An arginine on a loop of the target, an MmcQ-like protein from Clostridia, stood out at a site whose other charged residues were all acidic. Most of the remaining surface came from helices that mixed aspartates and glutamates with aromatic and aliphatic side chains.

Target sequence: MDLQKVRDYFLSKPGTVEDTPFRIPVPVFKVGDKMFGLINIHEPDKESINLKYPKDRIHDLRSVFAEIQPGYHMNKDNWNTVYLDGQLEEDFIFELIDISYDLVFKSLTKKKQKEISEMDI

Starting antibody Fv: VH: EVQLVQSGAEVKKPGSSVKVSCKASGGTSSSINPSWVRQAPGQGLEWMGVILTSAGYTDYAQKFQGRVTITADESTSTAYMELSSLRSEDTAVYYCARIEGSRIFDGLAYWGQGTLVTVSS VL: NFMLTQPHSVSESPGKTVTISCTRSSGNVKRGPYQWYQQRPGSAPTTVIYRNNQRLSGVPDRFSGSIDSSSNSASLTISGLKTEDEADYYCQSFDLAHFALVFGGGTKLTVL

Co-folded model of the target and the binder:
Amino acid sequence: MDLQKVRDYFLSKPGTVEDTPFRIPVPVFKVGDKMFGLINIHEPDKESINLKYPKDRIHDLRSVFAEIQPGYHMNKDNWNTVYLDGQLEEDFIFELIDISYDLVFKSLTKKKQKEISEMDI
Amino acid sequence: EVQLVQSGAEVKKPGSSVKVSCKASGGTSSSINPSWVRQAPGQGLEWMGVILTSAGYTDYAQKFQGRVTITADESTSTAYMELSSLRSEDTAVYYCARIEGSRIFDGLAYWGQGTLVTVSS
Amino acid sequence: NFMLTQPHSVSESPGKTVTISCTRSSGNVKRGPYQWYQQRPGSAPTTVIYRNNQRLSGVPDRFSGSIDSSSNSASLTISGLKTEDEADYYCQSFDLAHFALVFGGGTKLTVL
């Protein structure tokens, strides 16, 4: 999996800002000042991303896909670590990014949602 | 190579329950991973639920939640679907179908012969 | 949740090519693998296409699957149509956000 392609896909989502808020350089992707993803890049050949997923089905997702584990250093009730060195296809990973983005976007105030949508003109 | 053989047709009264069996034979796989799909007369295919014994995972379509129970007995290579509180609208052919491996994305690869369940007063 | 819409019936002459559409009601059609099942009268379904365009073993190469972003649909194409191809055809995908299987309503193919 090409990490640059994954980073580019995160940044393709409307209103996305990349940040490095931790002591170690971990790219974090935010919409409306809320994190919806990050890339774990400090372990070569074992790259992963952290993404939000609906609580009601998160355990089902993990049961079916071995590459998807409870979120490392995150709230395990609604965050996954998704390993990129397995059999998950690119479009599947991008759809998981879409789902995470949509969850966080929908959690923003209606004012912020409108502002972000107007930026994407 | 893998064959799915289902139990015979049943005639049931409204308000009763039915339990359909699905036995895997002719293969070398130790895991039973059937999905259950039904088809009312002249109608399309309707997914009911799945059991993935290797993953310890069971799931039901929202329409059947609370009325359907899917189980498996690995010692006999047999899965079961039980539907309770039967109504005339439950008259259908019930199929077991097995996904390839543990990935639900890969669709239904092997199908049983079907079991006609008739619900009449 | 999205739905998959198929035409109720299609017909075509032997030797011709037919395409059965499977239109996704919401979200991008690229976001799900699509399977196709064949069901001859009085028989259980069998799998002909999985993962959009992969034939199951033993399926003739005149069966093919595709995705069209402009119509937001998946398609099953049968070339060199034969009378034994007369059957009901169902598309199916997976709703990842809701973790659920979705079936199309089915299409009756008549070979005239």
């Amino acid at each position: 999996m090409d990490l640059q392609k994954v980073r580019d896909y995160f940044l393709s989502k409307p209103g996305t800002v990349e940040d490095t808020p931790f002591r170690i350089p971990v790219p974090v992707f935010k919409v409306g000042d809320k994190m919806f993803g990050l890339i774990n890049i400090h372990e070569p050949d074992k790259e992963s991303i952290n993404l939000k997923y609906p609580k009601d089905r998160i355990h089902d997702l993990r049961s079916v896909f071995a590459e998807i584990q409870p979120g490392y250093h995150m709230n395990k009730d609604n965050w996954n670590t998704v390993y990129l060195d397995g059999q998950l296809e690119e479009d599947f990973i991008f759809e998981l990014i879409d789902i995470s983005y949509d969850l966080v976007f929908k959690s923003l105030t209606k004012k912020k949602q409108k502002e972000i949508s107007e930026m994407d003109i | 190579e893998v064959q799915l053989v289902q139990s015979g047709a049943e005639v049931k009264k409204p308000g009763s329950s039915v339990k359909v069996s699905c036995k895997a034979s002719g293969g070398t796989s130790s895991s039973i991973n059937p999905s259950w799909v039904r088809q009312a007369p002249g109608q399309g295919l309707e997914w009911m639920g799945v059991i993935l014994t290797s993953a310890g995972y069971t799931d039901y379509a929202q329409k059947f939640q609370g009325r359907v129970t899917i189980t498996a007995d690995e010692s006999t290579s047999t899965a079961y679907m039980e539907l309770s509180s039967l109504r005339s609208e439950d008259t259908a052919v019930y199929y077991c179908a097995r996904i390839e491996g543990s990935r639900i994305f890969d669709g239904l690869a092997y199908w049983g012969q079907g079991t006609l369940v008739t619900v009449s007063s | 949740n999205f739905m998959l819409t198929q035409p109720h019936s299609v017909s075509e002459s032997p030797g011709k090519t037919v395409t059965i559409s499977c239109t996704r009601s919401s979200g991008n059609v690229k976001r799900g693998p699509y399977q196709w099942y064949q069901q001859r009268p009085g028989s259980a379904p069998t799998t002909v296409i999985y993962r959009n365009n992969q034939r199951l073993s033993g399926v003739p190469d005149r069966f093919s699957g595709s995705i069209d972003s402009s119509s937001n649909s998946a398609s099953l194409t049968i070339s060199g149509l034969k009378t034994e191809d007369e059957a009901d055809y169902y598309c199916q995908s997976f709703d990842l956000a809701h973790f659920a299987l979705v079936f199309g309503g089915g299409t009756k193919l008549t070979v005239l």

Numbering is sequential along each chain, and antibody residues are marked VH or VL. The structures and binding effects described here were computed, and none was measured.

In the starting design, VH Y57, VH D59 and VL F99 gathered around that arginine, target R57. VL L96 and VH F105 lay against nonpolar residues, while VL R31 paired with target D98. This design was the first lead, and each mutant was built on the current lead and compared with it.

## Mutant 1: VL F99

The edit was F to Y at position 99 of VL, in CDR-L3. The phenylalanine lay against target R57, D60, L61 and V64, with a backbone hydrogen bond to R57. The mutant was a poorer predicted binder. It could not be placed reliably, but the added hydroxyl may have been costly to bury against a partly nonpolar surface.

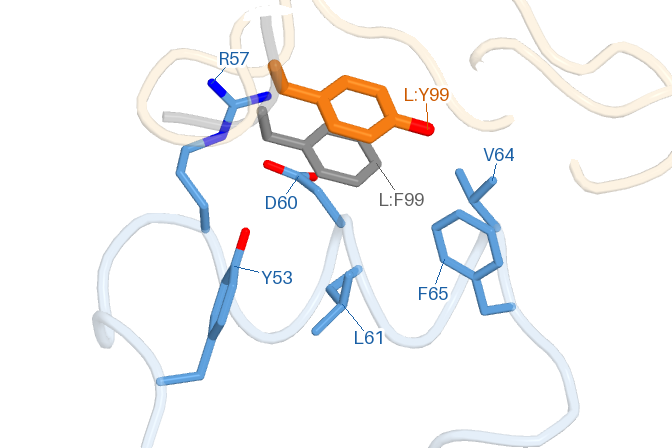
F to Y at VL position 99, overlaid on the earlier pose, with the old side chain gray, the new one orange and target residues, including R57, L61 and V64, blue. These views use one predicted model apiece and draw its polar contacts as dashes; only those that persist from model to model count as bonds in the text.

## Mutant 2: VL A97

In the same loop, VL A97 touched target I99. Changing A to Y at position 97 was predicted to impair binding. No dependable pose emerged, and a plausible reading was that the ring needed more room than this contact offered.

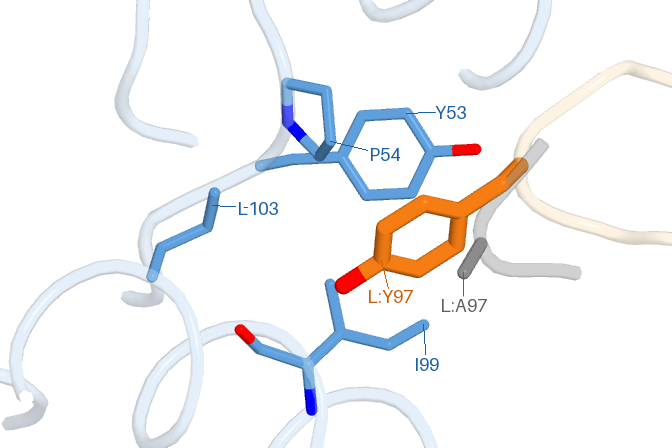
A to Y at VL position 97, overlaid on the earlier pose, with target Y53, P54, I99 and L103.

## Mutant 3: VH D59

VH D59, in CDR-H2, formed a salt bridge with target R57 but also sat near the like charge of target D60. The edit, D to N at position 59, gave a poorer predicted binder. The new contacts were uncertain. Because asparagine keeps roughly the shape without the charge, the salt bridge probably outweighed any repulsion.

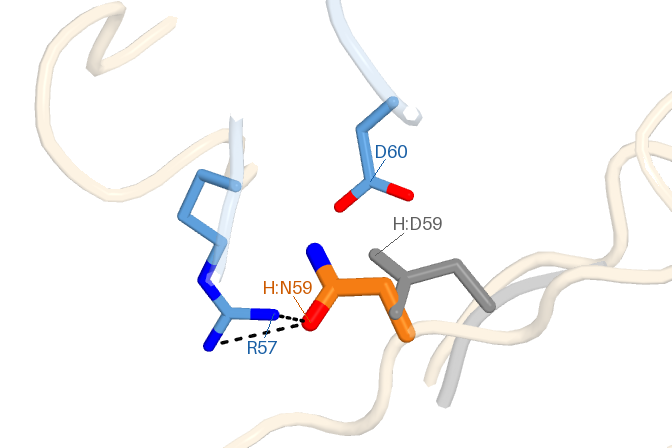
D to N at VH position 59, with target R57 and D60.

## Mutant 4: VL A97

The edit A to S at position 97 of VL added a hydroxyl to the methyl group that met target I99. This was predicted to impair binding, and the pose was unreliable. Together with the tyrosine result, it suggested a preference for a side chain both small and nonpolar.

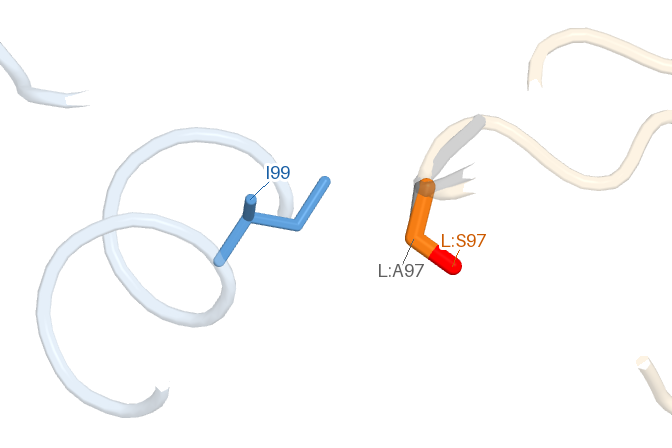
A to S at VL position 97, with target I99.

## Mutant 5: VL R31

In CDR-L1, VL R31 hydrogen bonded to target Y9, lay against E95 and formed a salt bridge with D98. With R to H at position 31, the mutant was a better predicted binder and became the current lead.

The histidine hydrogen bonded to target Y9 and D98 and rested against F94, E95 and D98. Elsewhere, VH L52 gained contact with target V64, and VL F99 with target F65. A compact polar ring may have allowed a closer fit that more than repaid the lost salt bridge.

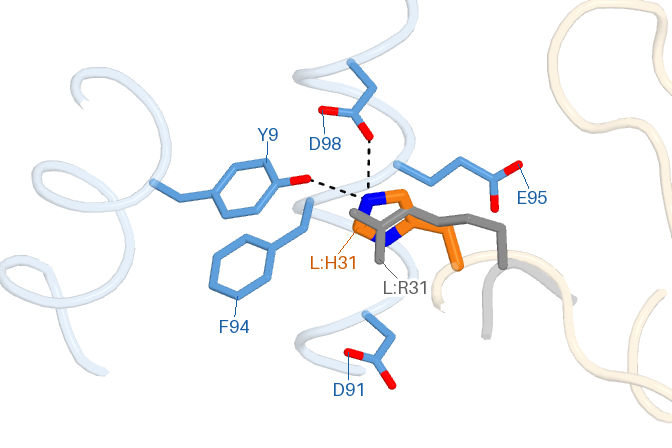
R to H at VL position 31, with target Y9, D91, F94, E95 and D98.

## Mutant 6: VH R103

VH R103, in CDR-H3, leaned on target Q87 and hydrogen bonded to its backbone. Reversing the charge, R to D at position 103, was predicted to impair binding. The aspartate made no lasting contact with the target, probably because it lacked the reach and hydrogen bond donors of arginine.

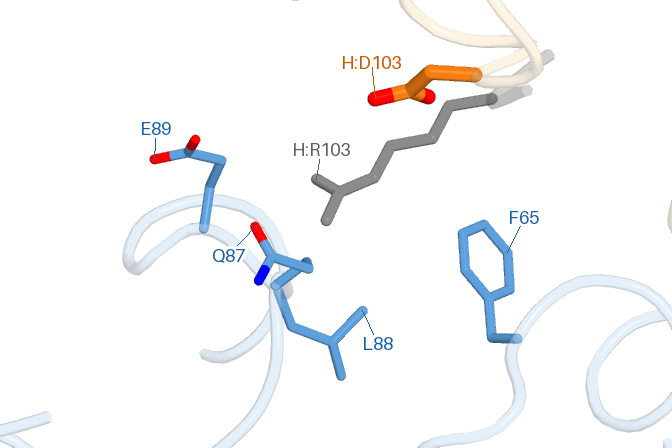
R to D at VH position 103, with target F65, Q87, L88 and E89.

## Mutant 7: VL G32

The edit was G to S at position 32 of VL, where the CDR-L1 glycine only grazed target E95. It was predicted to improve binding and joined VL H31 in the current lead. The serine had no consistent partner, although VL H31 gained contact with target D91. The benefit may have been indirect, with serine restraining a loop that glycine had left flexible.

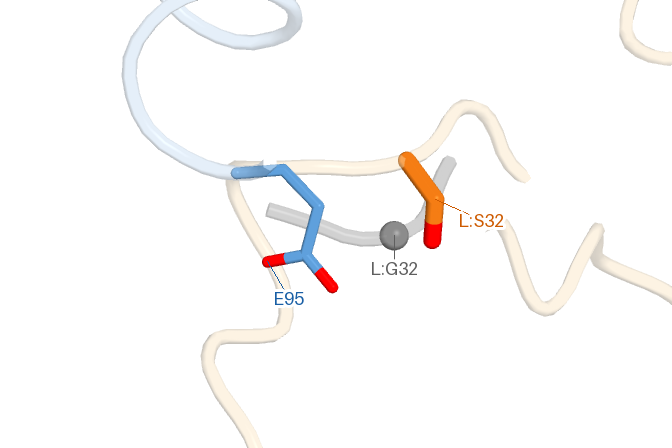
G to S at VL position 32, with target E95.

## Mutant 8: VH R103

In the model of the current lead, VH R103 formed a salt bridge with target E67. Changing R to Y at position 103 produced a much poorer predicted binder, with no trustworthy pose. Both replacements at this position removed a long, positive side chain, which probably suited the acidic surroundings.

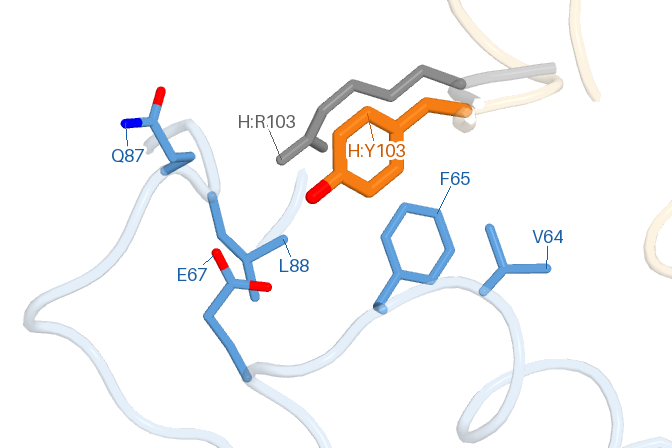
R to Y at VH position 103, with target V64, F65, E67, Q87 and L88.

## Mutant 9: VL K30

VL K30, in CDR-L1, made only glancing contact with target D91. The edit K to R at position 30 kept the positive charge. The mutant was a poorer predicted binder. Arginine brushed D91 just as lightly, so the contacts did not explain the difference.

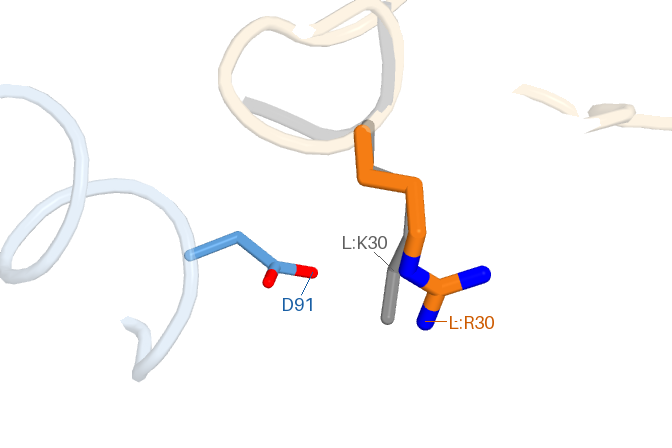
K to R at VL position 30, with target D91.

## Mutant 10: VH Y57

From CDR-H2, VH Y57 hydrogen bonded to target R57 and lay across target D60 and V64. The edit, Y to E at position 57, was predicted to impair binding severely. No reliable contacts could be assigned. Loss of the aromatic ring was a likely cause, perhaps compounded by a negative charge near target D60.

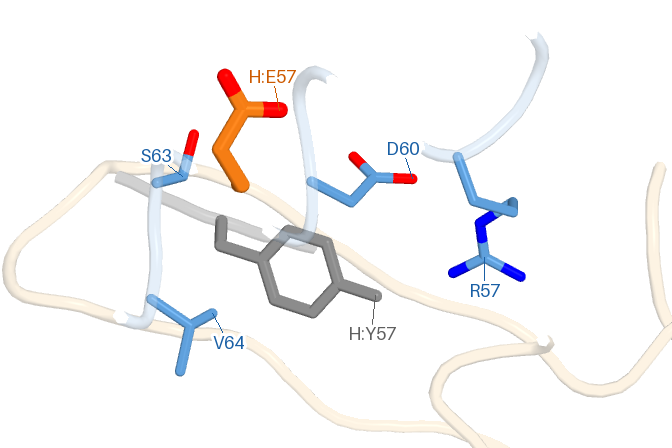
Y to E at VH position 57, overlaid on the earlier pose, with target R57, D60, S63 and V64.

## Mutant 11: VL K30

The edit K to Y at position 30 of VL replaced the lysine that skimmed target D91. The result was a much poorer predicted binder whose placement was uncertain. So faint a contact could not readily account for this, and charge alone was not the answer, since arginine had also fallen short.

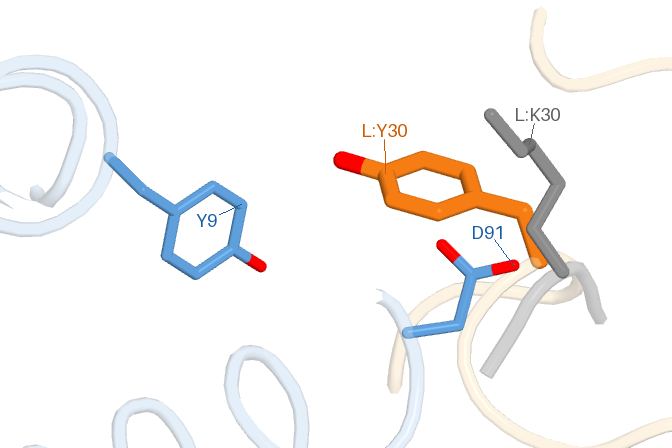
K to Y at VL position 30, with target Y9 and D91.

## Mutant 12: VH D59

VH D59 still paired with target R57 in the current lead. Changing D to Y at position 59 was predicted to impair binding greatly, and the complex could not be modelled with confidence. Like asparagine, tyrosine removed the charge needed for the salt bridge, and its bulk may have added to the penalty.

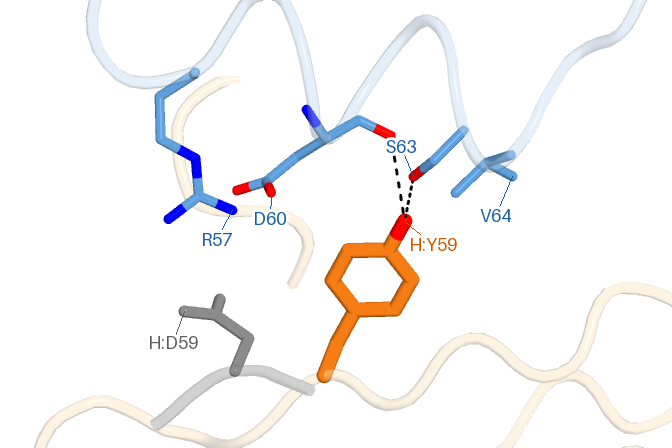
D to Y at VH position 59, with target R57, D60, S63 and V64.

## Mutant 13: VH Y57

The edit Y to R at position 57 of VH replaced the tyrosine that covered target D60 and V64 and hydrogen bonded to target R57. This mutant was a much poorer predicted binder, without a dependable pose. Repulsion from the target arginine may have contributed, but since either charge fared badly here, the missing tyrosine contacts were the simpler explanation.

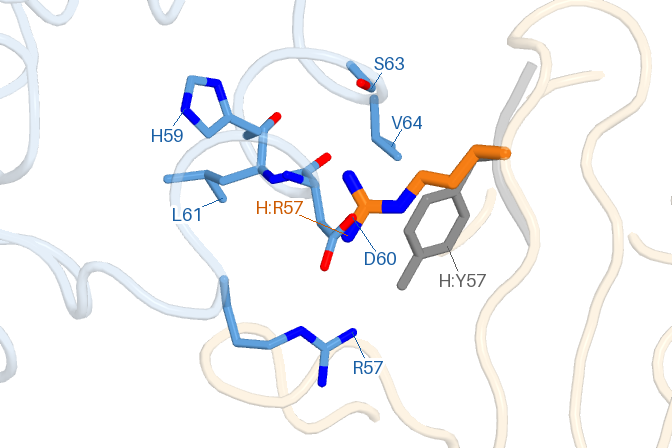
Y to R at VH position 57, overlaid on the earlier pose, with target residues including R57, D60 and V64.

## Mutant 14: VL R51

VL R51, in CDR-L2, had no persistent contact with the target. The edit R to I at position 51 left predicted binding about the same, and the current lead kept its arginine. Isoleucine found no partner either, suggesting that the position contributed little in this background.

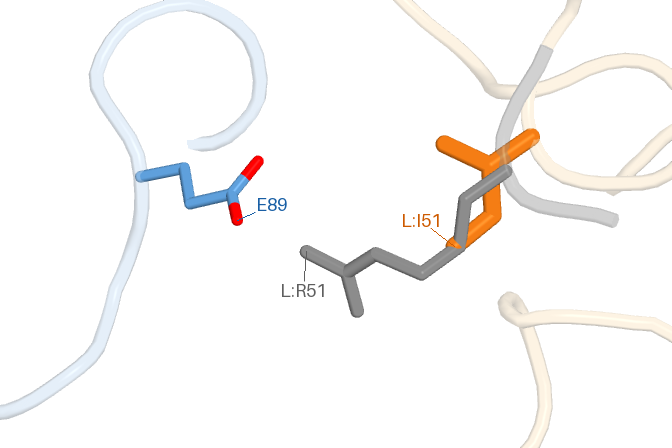
R to I at VL position 51, with target E89.

## Mutant 15: VH F105

VH F105, in CDR-H3, rested against target F65 in the current lead. Changing F to R at position 105 was predicted to improve binding greatly, and the edit was kept.

The arginine formed salt bridges with target E89 and E95 while lying against F92. CDR-L1 contacts shifted too. VL H31 hydrogen bonded to target Y9 and D91 but no longer to D98, VL S32 gained a hydrogen bond to target E95, and VL R24 lost a salt bridge with that glutamate. Arginine probably suited this spot because it could cover an aromatic surface and also pair with the neighboring carboxylates, which phenylalanine could not do.

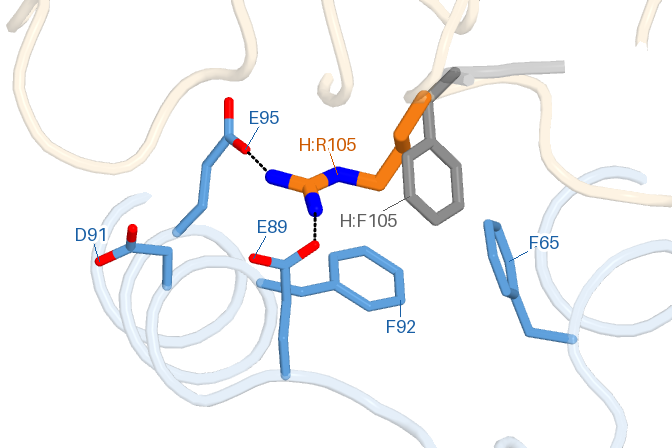
F to R at VH position 105, with target F65, E89, D91, F92 and E95.

## The resulting interface

The best design overall combined R to H at VL position 31, G to S at VL position 32 and F to R at VH position 105. It was a much better predicted binder than the start, and its interface was modelled with confidence.

Final sequence: VH: EVQLVQSGAEVKKPGSSVKVSCKASGGTSSSINPSWVRQAPGQGLEWMGVILTSAGYTDYAQKFQGRVTITADESTSTAYMELSSLRSEDTAVYYCARIEGSRIRDGLAYWGQGTLVTVSS VL: NFMLTQPHSVSESPGKTVTISCTRSSGNVKHSPYQWYQQRPGSAPTTVIYRNNQRLSGVPDRFSGSIDSSSNSASLTISGLKTEDEADYYCQSFDLAHFALVFGGGTKLTVL

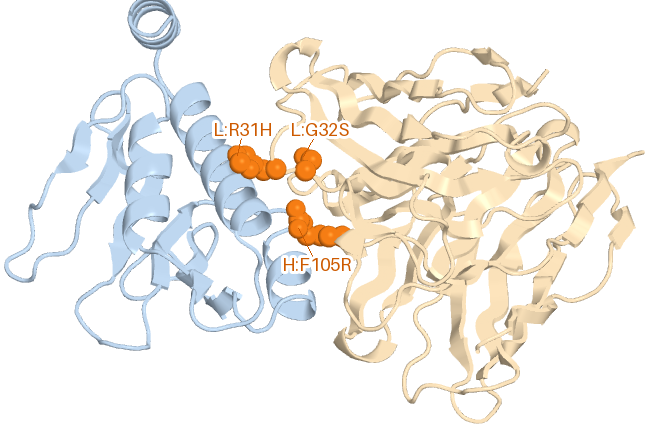
The whole final complex, with the target pale blue, the antibody pale orange and the side chains that differ from the start as orange spheres.

Around target R57, the predictions favored a carboxylate at VH 59 for the salt bridge, a tyrosine at VH 57 for hydrogen bonding and packing, and a phenylalanine at VL 99 against target L61, V64 and F65. Beside target I99, they favored a small nonpolar residue at VL 97. VL L96 and VH L52 supplied further nonpolar contact, although neither was varied.

Along the target's acidic stretch from E89 to D98, they favored side chains that combined packing with polar bonds: arginine at VH 105 and histidine at VL 31, supported by serine at VL 32. VL R51 also paired with target E89 in the final model, so its earlier tolerance of isoleucine might not have carried over.

The predictions argued against a charge at VH 57, loss of the acid at VH 59, a hydroxyl at VL 99, and added bulk or polarity at VL 97. They also favored keeping VH R103 and VL K30, even though neither was among the main contacts of the final interface.